Interviewer: Which surface of the target does this binder cover?

Designer: A patch of strands, loops and helix on bis(5'-nucleosyl)-tetraphosphatase [asymmetrical] from Cyanophyceae. All structures and changes in binding described here are computed, not measured.

Interviewer: The target sequence is: MLTDAAYGVIPILPLPPAQGSHLYLLIQHQKGHWAFPKGHKDEGESDLAAAQRELREETGLTDYQLLTLPGQPGPLTLQEAYTFIDPEGNAVAKTVTYYVALLPPQFPPPELQVQPEEVAAYRWCSYPEALEQISFEESRQLLRRCQAHLEQLWKLEKT

The starting minibinder, 65 residues long, is: MTDEEILAIAKKELHQAYYSMEDDDGDIEIPGVPNEVAKEMMKALGDKNRERLIELMKEYVPELL

Predicted complex (target, then binder):
């Protein structure tokens, strides 16, 4: 079993109370699919450094705090995983580990300077819009897990 | 075969092709499909252009339908 690991960030924009709860940032890769920003480590990078570098390179975002949960020693991570057979017949285990970034609250959402060689488009999405927009089910399930953490942490359902 | 069944097959093929890429810059490879067509299929998926994706599936991957 070969392995392949990538790292990314789920960017979240809290909104002022009159404007709703929060938005997720999704990007359309130049290949056409919609996902959260991610990529592979450069030589010598830590997992977190790679995730933050990819976010900065693809979206220009640098001003945020990483989400942590009470009682945990570090930032929240969420992982998607997929297994496949490569063109040479090797079994491959692919993982993507995501950190969660909380941006400063803002409305309207910030305009981004995306990296045009990798990013074709971007969209600030409500949770239902993000569920519809994400191209692949593994990423959609990861989004559901992220939202569940936010609902518990922020108690979104009591309003 | 219904349109929904064709789209489900297309999504499965594109999902596998996407995750089988060695890096973010790799080509999308679907057996028997030219690379430029596979890219157009992925674009149609991301743009939610159902009619175009069905059209491409019927022309280039009829053996799966």
């Amino acid at each position: 079993m070969l392995t392949d690991a990538a790292y990314g960030v789920i960017p979240i924009l809290p909104l002022p109370p009159a404007q709703g709860s929060h938005l997720y940032l999704l990007i359309q890769h130049q290949k056409g699919h919609w996902a959260f920003p991610k990529g592979h480590k450069d030589e010598g990078e830590s997992d977190l450094a790679a995730a933050q570098r990819e976010l900065r390179e693809e979206t220009g975002l640098t001003d945020y705090q990483l989400l942590t949960l009470p009682g945990q020693p570090g930032p929240l991570t969420l992982q998607e995983a997929y297994t496949f057979i490569d063109p040479e017949g090797n079994a491959v285990a692919k993982t993507v580990t995501y950190y969660v970034a909380l941006l400063p609250p803002q409305f309207p959402p910030p305009e981004l300077q995306v990296q045009p060689e990798e990013v074709a488009a971007y969209r600030w999405c409500s949770y239902p819009e993000a569920l519809e927009q994400i191209s692949f089910e593994e990423s959609r399930q990861l989004l559901r897990r992220c939202q569940a953490h936010l609902e518990q942490l922020w108690k979104l359902e009591k309003t | 075969m219904t349109d929904e069944e064709i789209l489900a097959i297309a999504k499965k093929e594109l999902h596998q092709a996407y995750y089988s890429m060695e890096d973010d810059d790799g080509d999308i490879e679907i057996p028997g499909v030219p690379n430029e067509v596979a890219k157009e299929m992925m674009k149609a998926l991301g743009d939610k252009n159902r009619e175009r994706l069905i059209e491409l599936m019927k022309e280039y991957v009829p053996e799966l339908l």

Each variant is compared with its parent, the best design so far. Would the binder mutation His15→Trp compromise its hold?

Designer: Unlikely; the predicted hold stays about the same. In helix 1, either ring lies against the target's Tyr82 and Phe136 and hydrogen-bonds to Glu138. The parent keeps histidine.

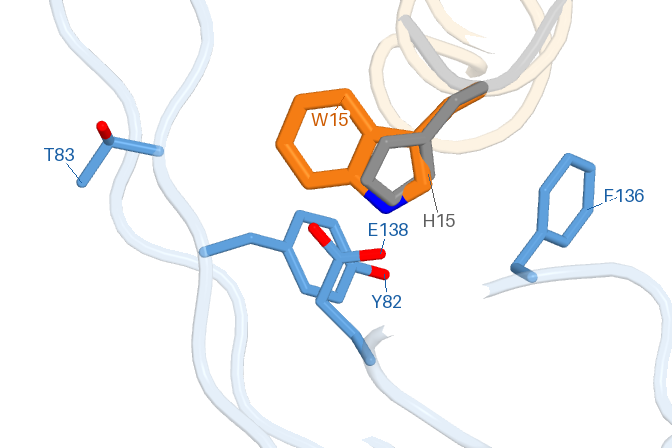
His15→Trp, with the old side chain gray, the new one orange, and target Tyr82, Phe136 and Glu138 blue. The close-ups each come from a single predicted structure, whose polar contacts are dashed; the text counts only contacts that most of the models share.

Interviewer: Does Leu14→Ile/Asp25→Gly sacrifice binding strength?

Designer: Yes, predicted strength drops. Leu14 in helix 1 grazes target Phe136, and loop residue Asp25 sits near the like-charged target Glu118. The variant cannot be placed reliably, so contacts don't explain the loss.

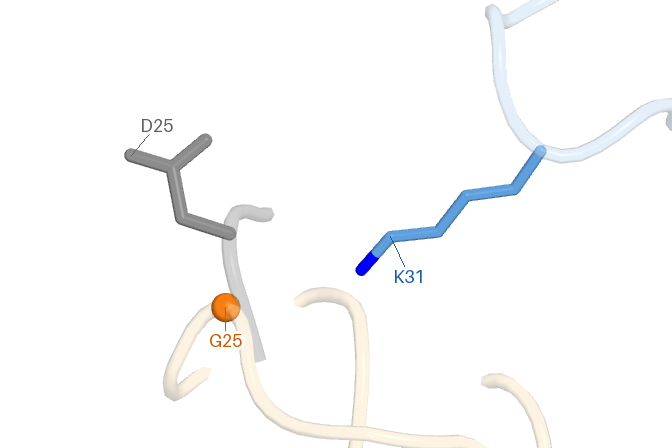
Asp25→Gly beside target Lys31.

Interviewer: Does Asp24→Glu/Asp25→Leu hurt or help binding?

Designer: Neither, as modelled. Loop position 24 loses a backbone hydrogen bond to target Lys31 and a salt bridge to target Lys38. Removing the negative charge near target Glu118 may compensate.

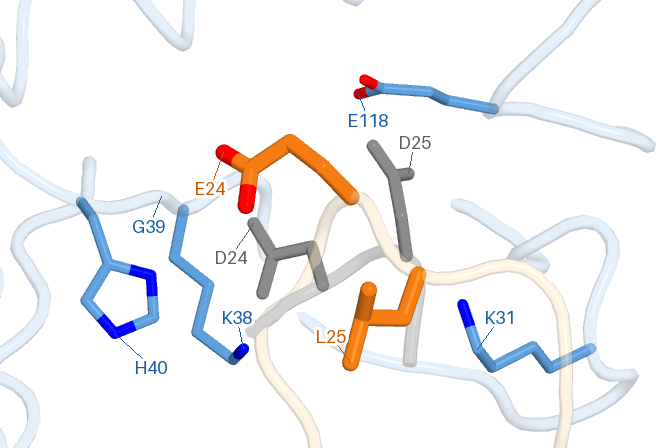
Asp24→Glu/Asp25→Leu with target Lys31, Lys38, His40 and Glu118.

Interviewer: Does Met21→Gln/Lys43→Ser make a better binder?

Designer: No, it is predicted to be worse. Loop residue Met21 rests against target Lys31, while Lys43 in helix 2 only skims the surface. Losing methionine's nonpolar contact could matter, but the variant's placement is uncertain and neither mutation is isolated.

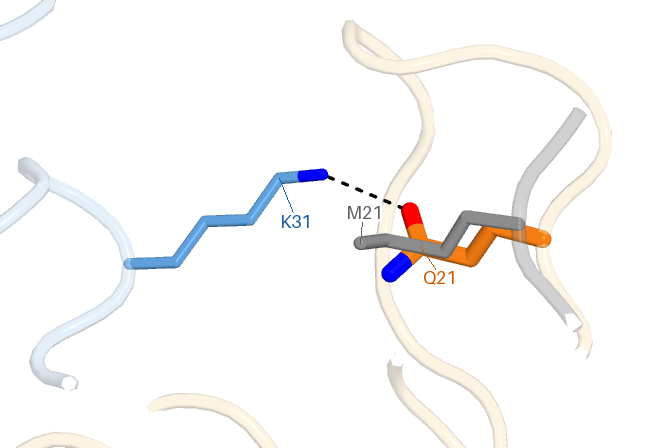
Met21→Gln beside target Lys31.

Interviewer: Could you check whether Met42→Trp gives the target a stronger partner?

Designer: A far weaker one is predicted. Met42 in helix 2 nestles against the target's Lys31, Gly32, His33 and Phe136. No dependable arrangement emerges with tryptophan, whose rigid rings probably cannot fit where flexible methionine does.

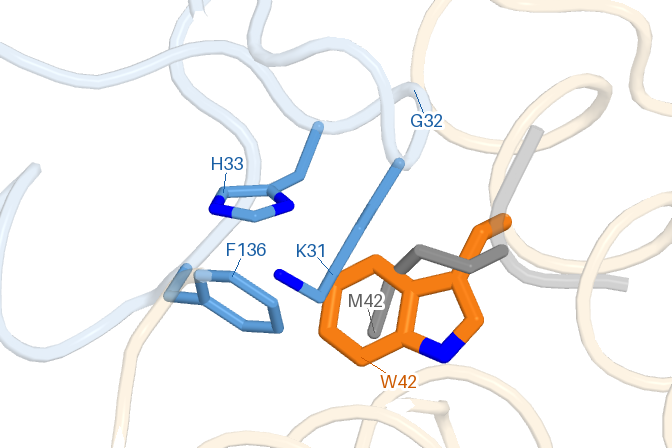
Met42→Trp among target Lys31, Gly32, His33 and Phe136.

Interviewer: Would Tyr18→Gln/Lys39→Arg loosen the hold?

Designer: Unlikely; the computed hold is similar. In helix 1, glutamine keeps tyrosine's packing against target His33 and Phe136 but loses its hydrogen bonds to target His33 and Lys38, suggesting those are dispensable. Position 39 in helix 2 brushes target Lys31 either way.

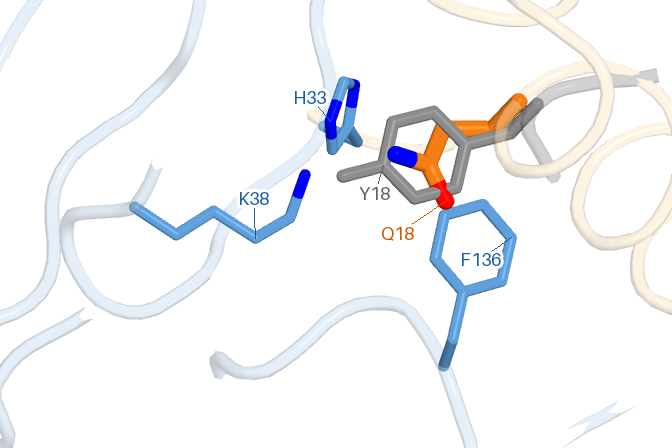
Tyr18→Gln with target His33, Lys38 and Phe136.

Interviewer: Does Glu22→Asn/Glu29→Asn cost binding strength?

Designer: No, predicted strength is preserved. The binder's loop trades contacts: Asn22 gains a backbone hydrogen bond to target Lys31 and Asp23 bonds to target His40, while Asp24 lets go of target Lys31 and Lys38. Position 29 makes no lasting contact.

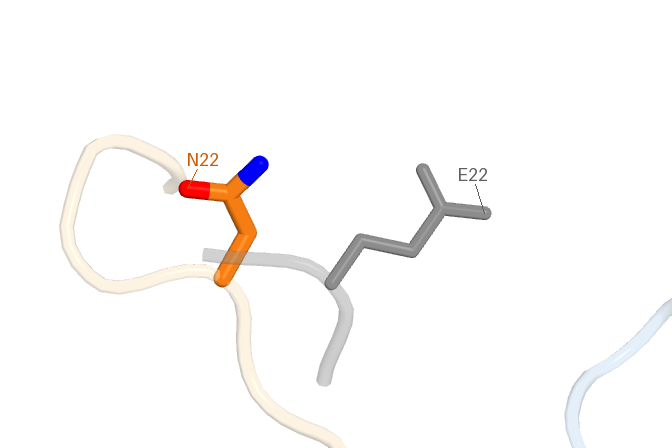
Glu22→Asn, with no target residue close enough to show.

Interviewer: Tell me whether Met42→Trp/Gly46→Arg hurts or helps.

Designer: It hurts badly in the prediction, leaving no trustworthy bound structure. In the parent, Gly46 in helix 2 makes a backbone hydrogen bond to target Trp34. Arginine might crowd that close approach, but Met42→Trp alone is already very damaging, so arginine's share is unknown.

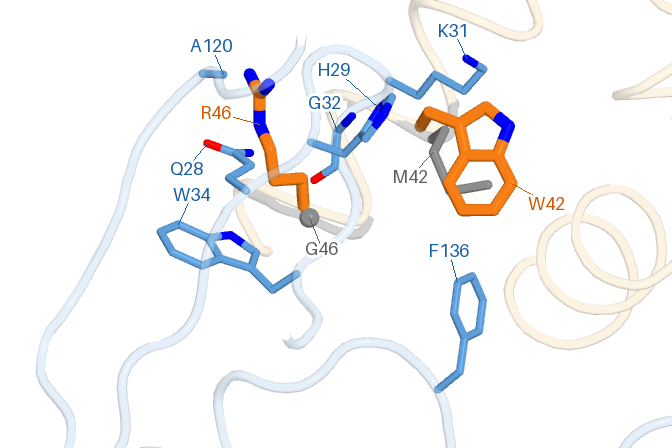
Met42→Trp/Gly46→Arg laid onto the parent's pose, with target Lys31, Gly32, Trp34 and Phe136.

Interviewer: Does Tyr18→Thr/Asp24→Thr improve the binder?

Designer: No, it is expected to be no different. Thr18 retains only the contact with target Phe136, and Thr24 disengages. Binder Glu22 takes over the salt bridge to target Lys38, which may cushion the losses.

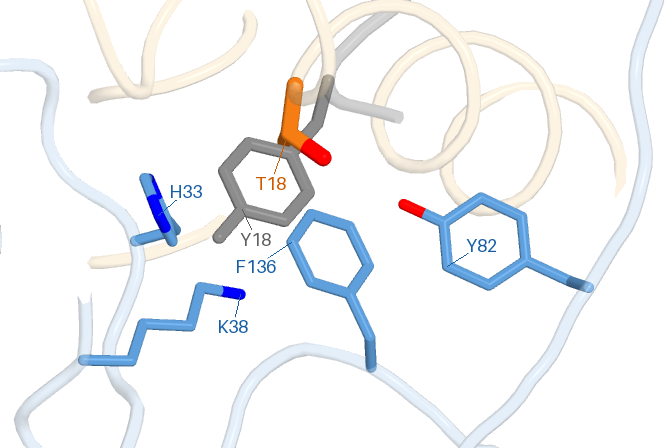
Tyr18→Thr with target His33, Lys38, Tyr82 and Phe136.

Interviewer: Does Asp47→Pro give the target a stronger partner?

Designer: No, an equivalent one, by prediction. This helix 2 position swaps a hydrogen bond to target Gln28 for packing against target Glu132. The binder shifts, gaining some contacts and losing others. The starting design remains the parent.

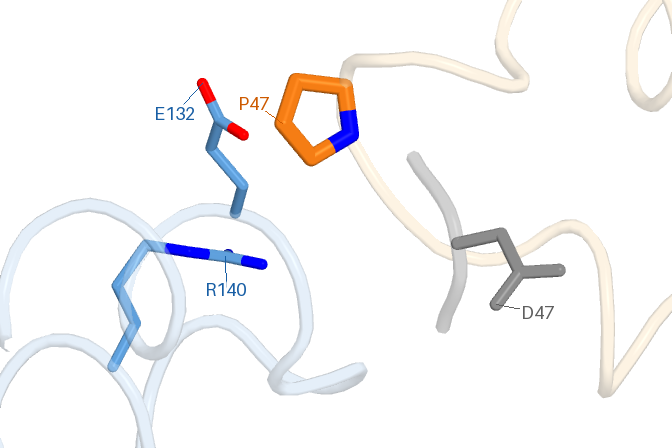
Asp47→Pro, with the old binder laid onto the new pose near target Glu132 and Arg140.

Interviewer: Would Glu22→Ser compromise the hold?

Designer: Unlikely; the modelled hold hardly changes. Both side chains merely graze target His40, so there seems little to lose.

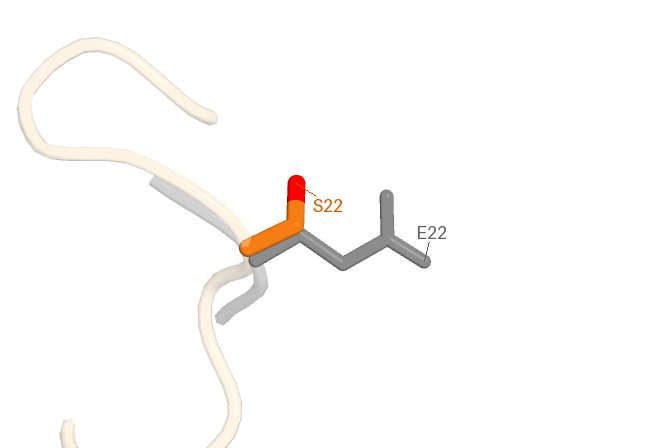
Glu22→Ser, with no target residue near enough to draw.

Interviewer: Does Tyr19→Glu sacrifice binding strength?

Designer: No, predicted strength improves greatly. Tyr19 in helix 1 hydrogen-bonds to target Glu80 and leans on target Tyr82. Glutamate keeps the Tyr82 contact and forms salt bridges with the target's Lys38 and Lys94, plus a backbone hydrogen bond to Lys94. That charge pairing apparently outweighs repulsion from Glu80 and the bonds to Lys38 that binder Tyr18 and Asp24 give up. This variant becomes the parent.

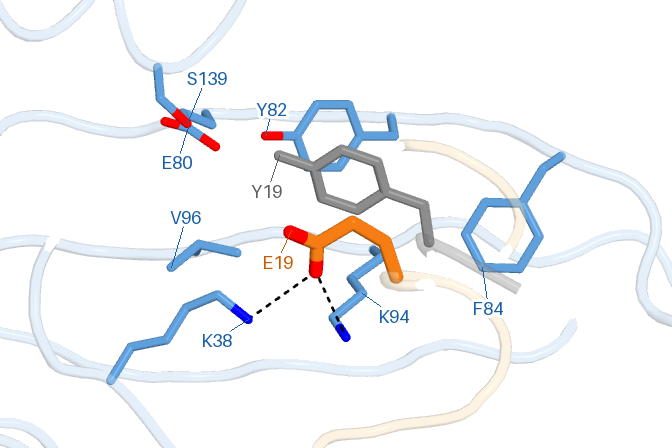
Tyr19→Glu among target Lys38, Glu80, Tyr82 and Lys94.

Interviewer: Does His15→Gln hurt or help?

Designer: It hurts predicted binding. Glutamine still touches target Phe136 and hydrogen-bonds to target Glu138, but no longer packs against that residue or target Tyr82. Since tryptophan is tolerated in the earlier parent, an aromatic ring seems to matter here. His15 stays.

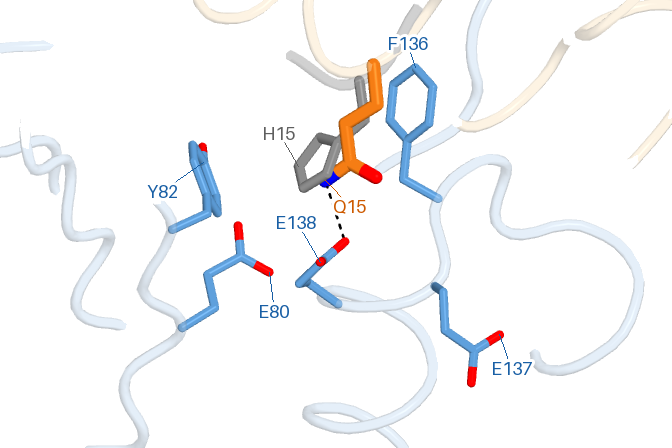
His15→Gln with target Tyr82, Phe136 and Glu138.

Interviewer: Does Ser20→Ala make this a better binder?

Designer: No, it is computed to be much the same. Serine in helix 1 rests on target Phe84, while alanine lightly touches the target's Phe84, Ile85 and Pro87. The hydroxyl appears unimportant, and the parent is unchanged.

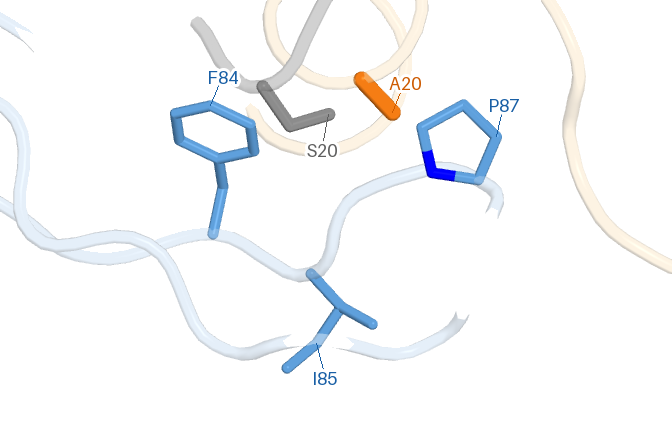
Ser20→Ala beside target Phe84, Ile85 and Pro87.

Interviewer: Could you check whether Glu29→Met/Leu45→Ile yields a stronger partner?

Designer: A weaker one is predicted, so neither mutation is kept. Position 29 stays disengaged. In helix 2, Leu45 covers target Ser135 and Phe136, whereas isoleucine reaches only Phe136, and binder Asp47 loses its bond to target Gln28. Branching nearer the backbone may fit less well, though the pair prevents firm attribution.

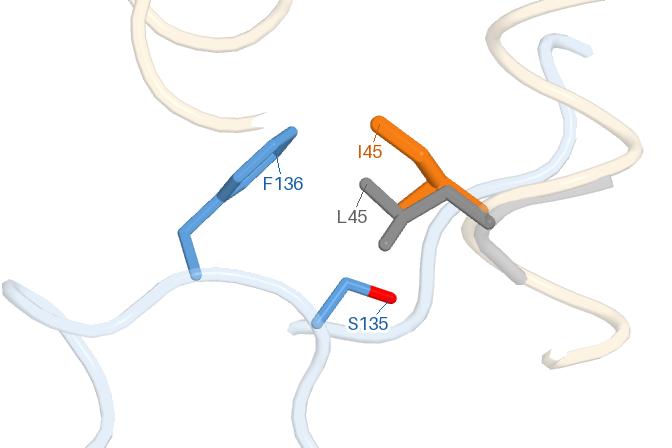
Leu45→Ile beside target Ser135 and Phe136.

Interviewer: Would Lys11→Glu/Lys43→Arg compromise the hold?

Designer: Unlikely; the hold is predicted to tighten. Lys11 in helix 1 faces another positive charge, target Arg140. Glutamate forms a salt bridge there, lies against the target's Ser135 and Phe136, and hydrogen-bonds to the backbone of target Glu137, despite their shared charge. Arg43 only brushes target Lys31, so the charge reversal is a plausible explanation, though no variant isolates it. Both mutations enter the parent.

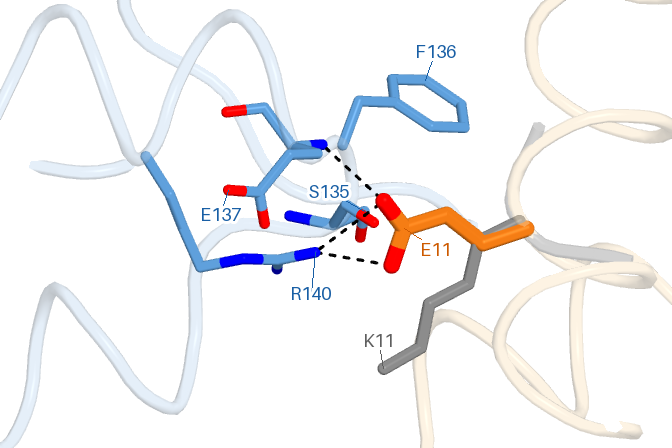
Lys11→Glu with target Ser135, Phe136, Glu137 and Arg140.

Interviewer: Does Glu19→Asp/Ser20→Ala give up binding strength?

Designer: No, predicted strength improves, and both are carried forward. The shorter acid keeps the salt bridge to target Lys94 and the contacts with target Tyr82 and Phe84, but loses the bridge to target Lys38. Binder His15 gains a hydrogen bond to target Tyr82, while position 20 stays peripheral. Ser20→Ala alone is neutral in an earlier parent, which hints that aspartate fits better, although the two may act together.

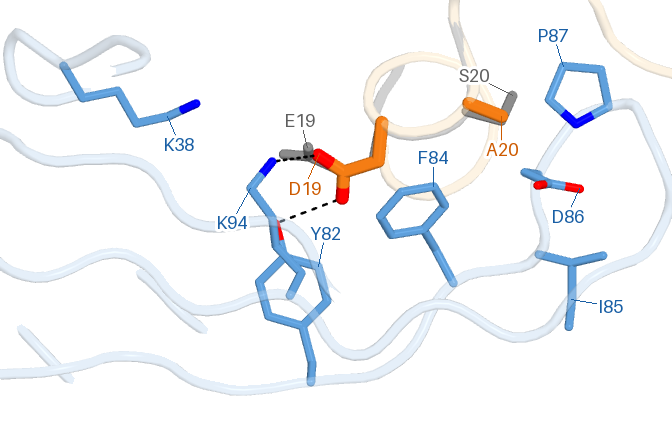
Glu19→Asp/Ser20→Ala with target Lys38, Tyr82, Phe84 and Lys94.

Interviewer: Which design ranks best overall?

Designer: The one carrying Lys11→Glu/Tyr19→Asp/Ser20→Ala/Lys43→Arg, which has a confidently modelled interface and is predicted to bind far better than the start. Its sequence is: MTDEEILAIAEKELHQAYDAMEDDDGDIEIPGVPNEVAKEMMRALGDKNRERLIELMKEYVPELL

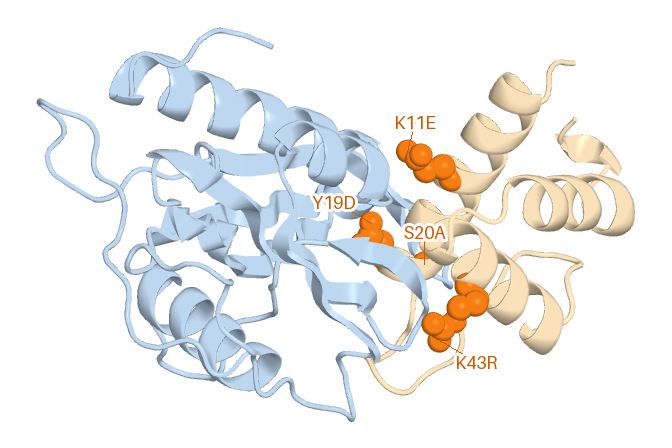
The whole final complex, with the target pale blue, the binder pale orange, and side chains that differ from the start as orange spheres.

Interviewer: What does this target want from a binder?

Designer: The predictions favor acids on helix 1 facing the target's positive charges. The clearest case is position 19 near target Lys94, where aspartate, accompanied by Ala20, ranks best. Glutamate at 11, opposite target Arg140, is also favored, though seen only together with Arg43. Between them, position 15 suits an aromatic hydrogen-bond donor that meets the target's Tyr82, Phe136 and Glu138.

On helix 2, they favor keeping flexible, nonpolar Met42 and probably Leu45 against target Phe136, with Gly46 bonding through its backbone to target Trp34. Loop residue Met21 may also be worth keeping, while binder positions 18, 22, 24 and 47 tolerate the substitutions tried.

Above all, the predictions argue against a bulky ring at 42. They also disfavor losing the ring at 15 and, less certainly, placing a positive charge at 11.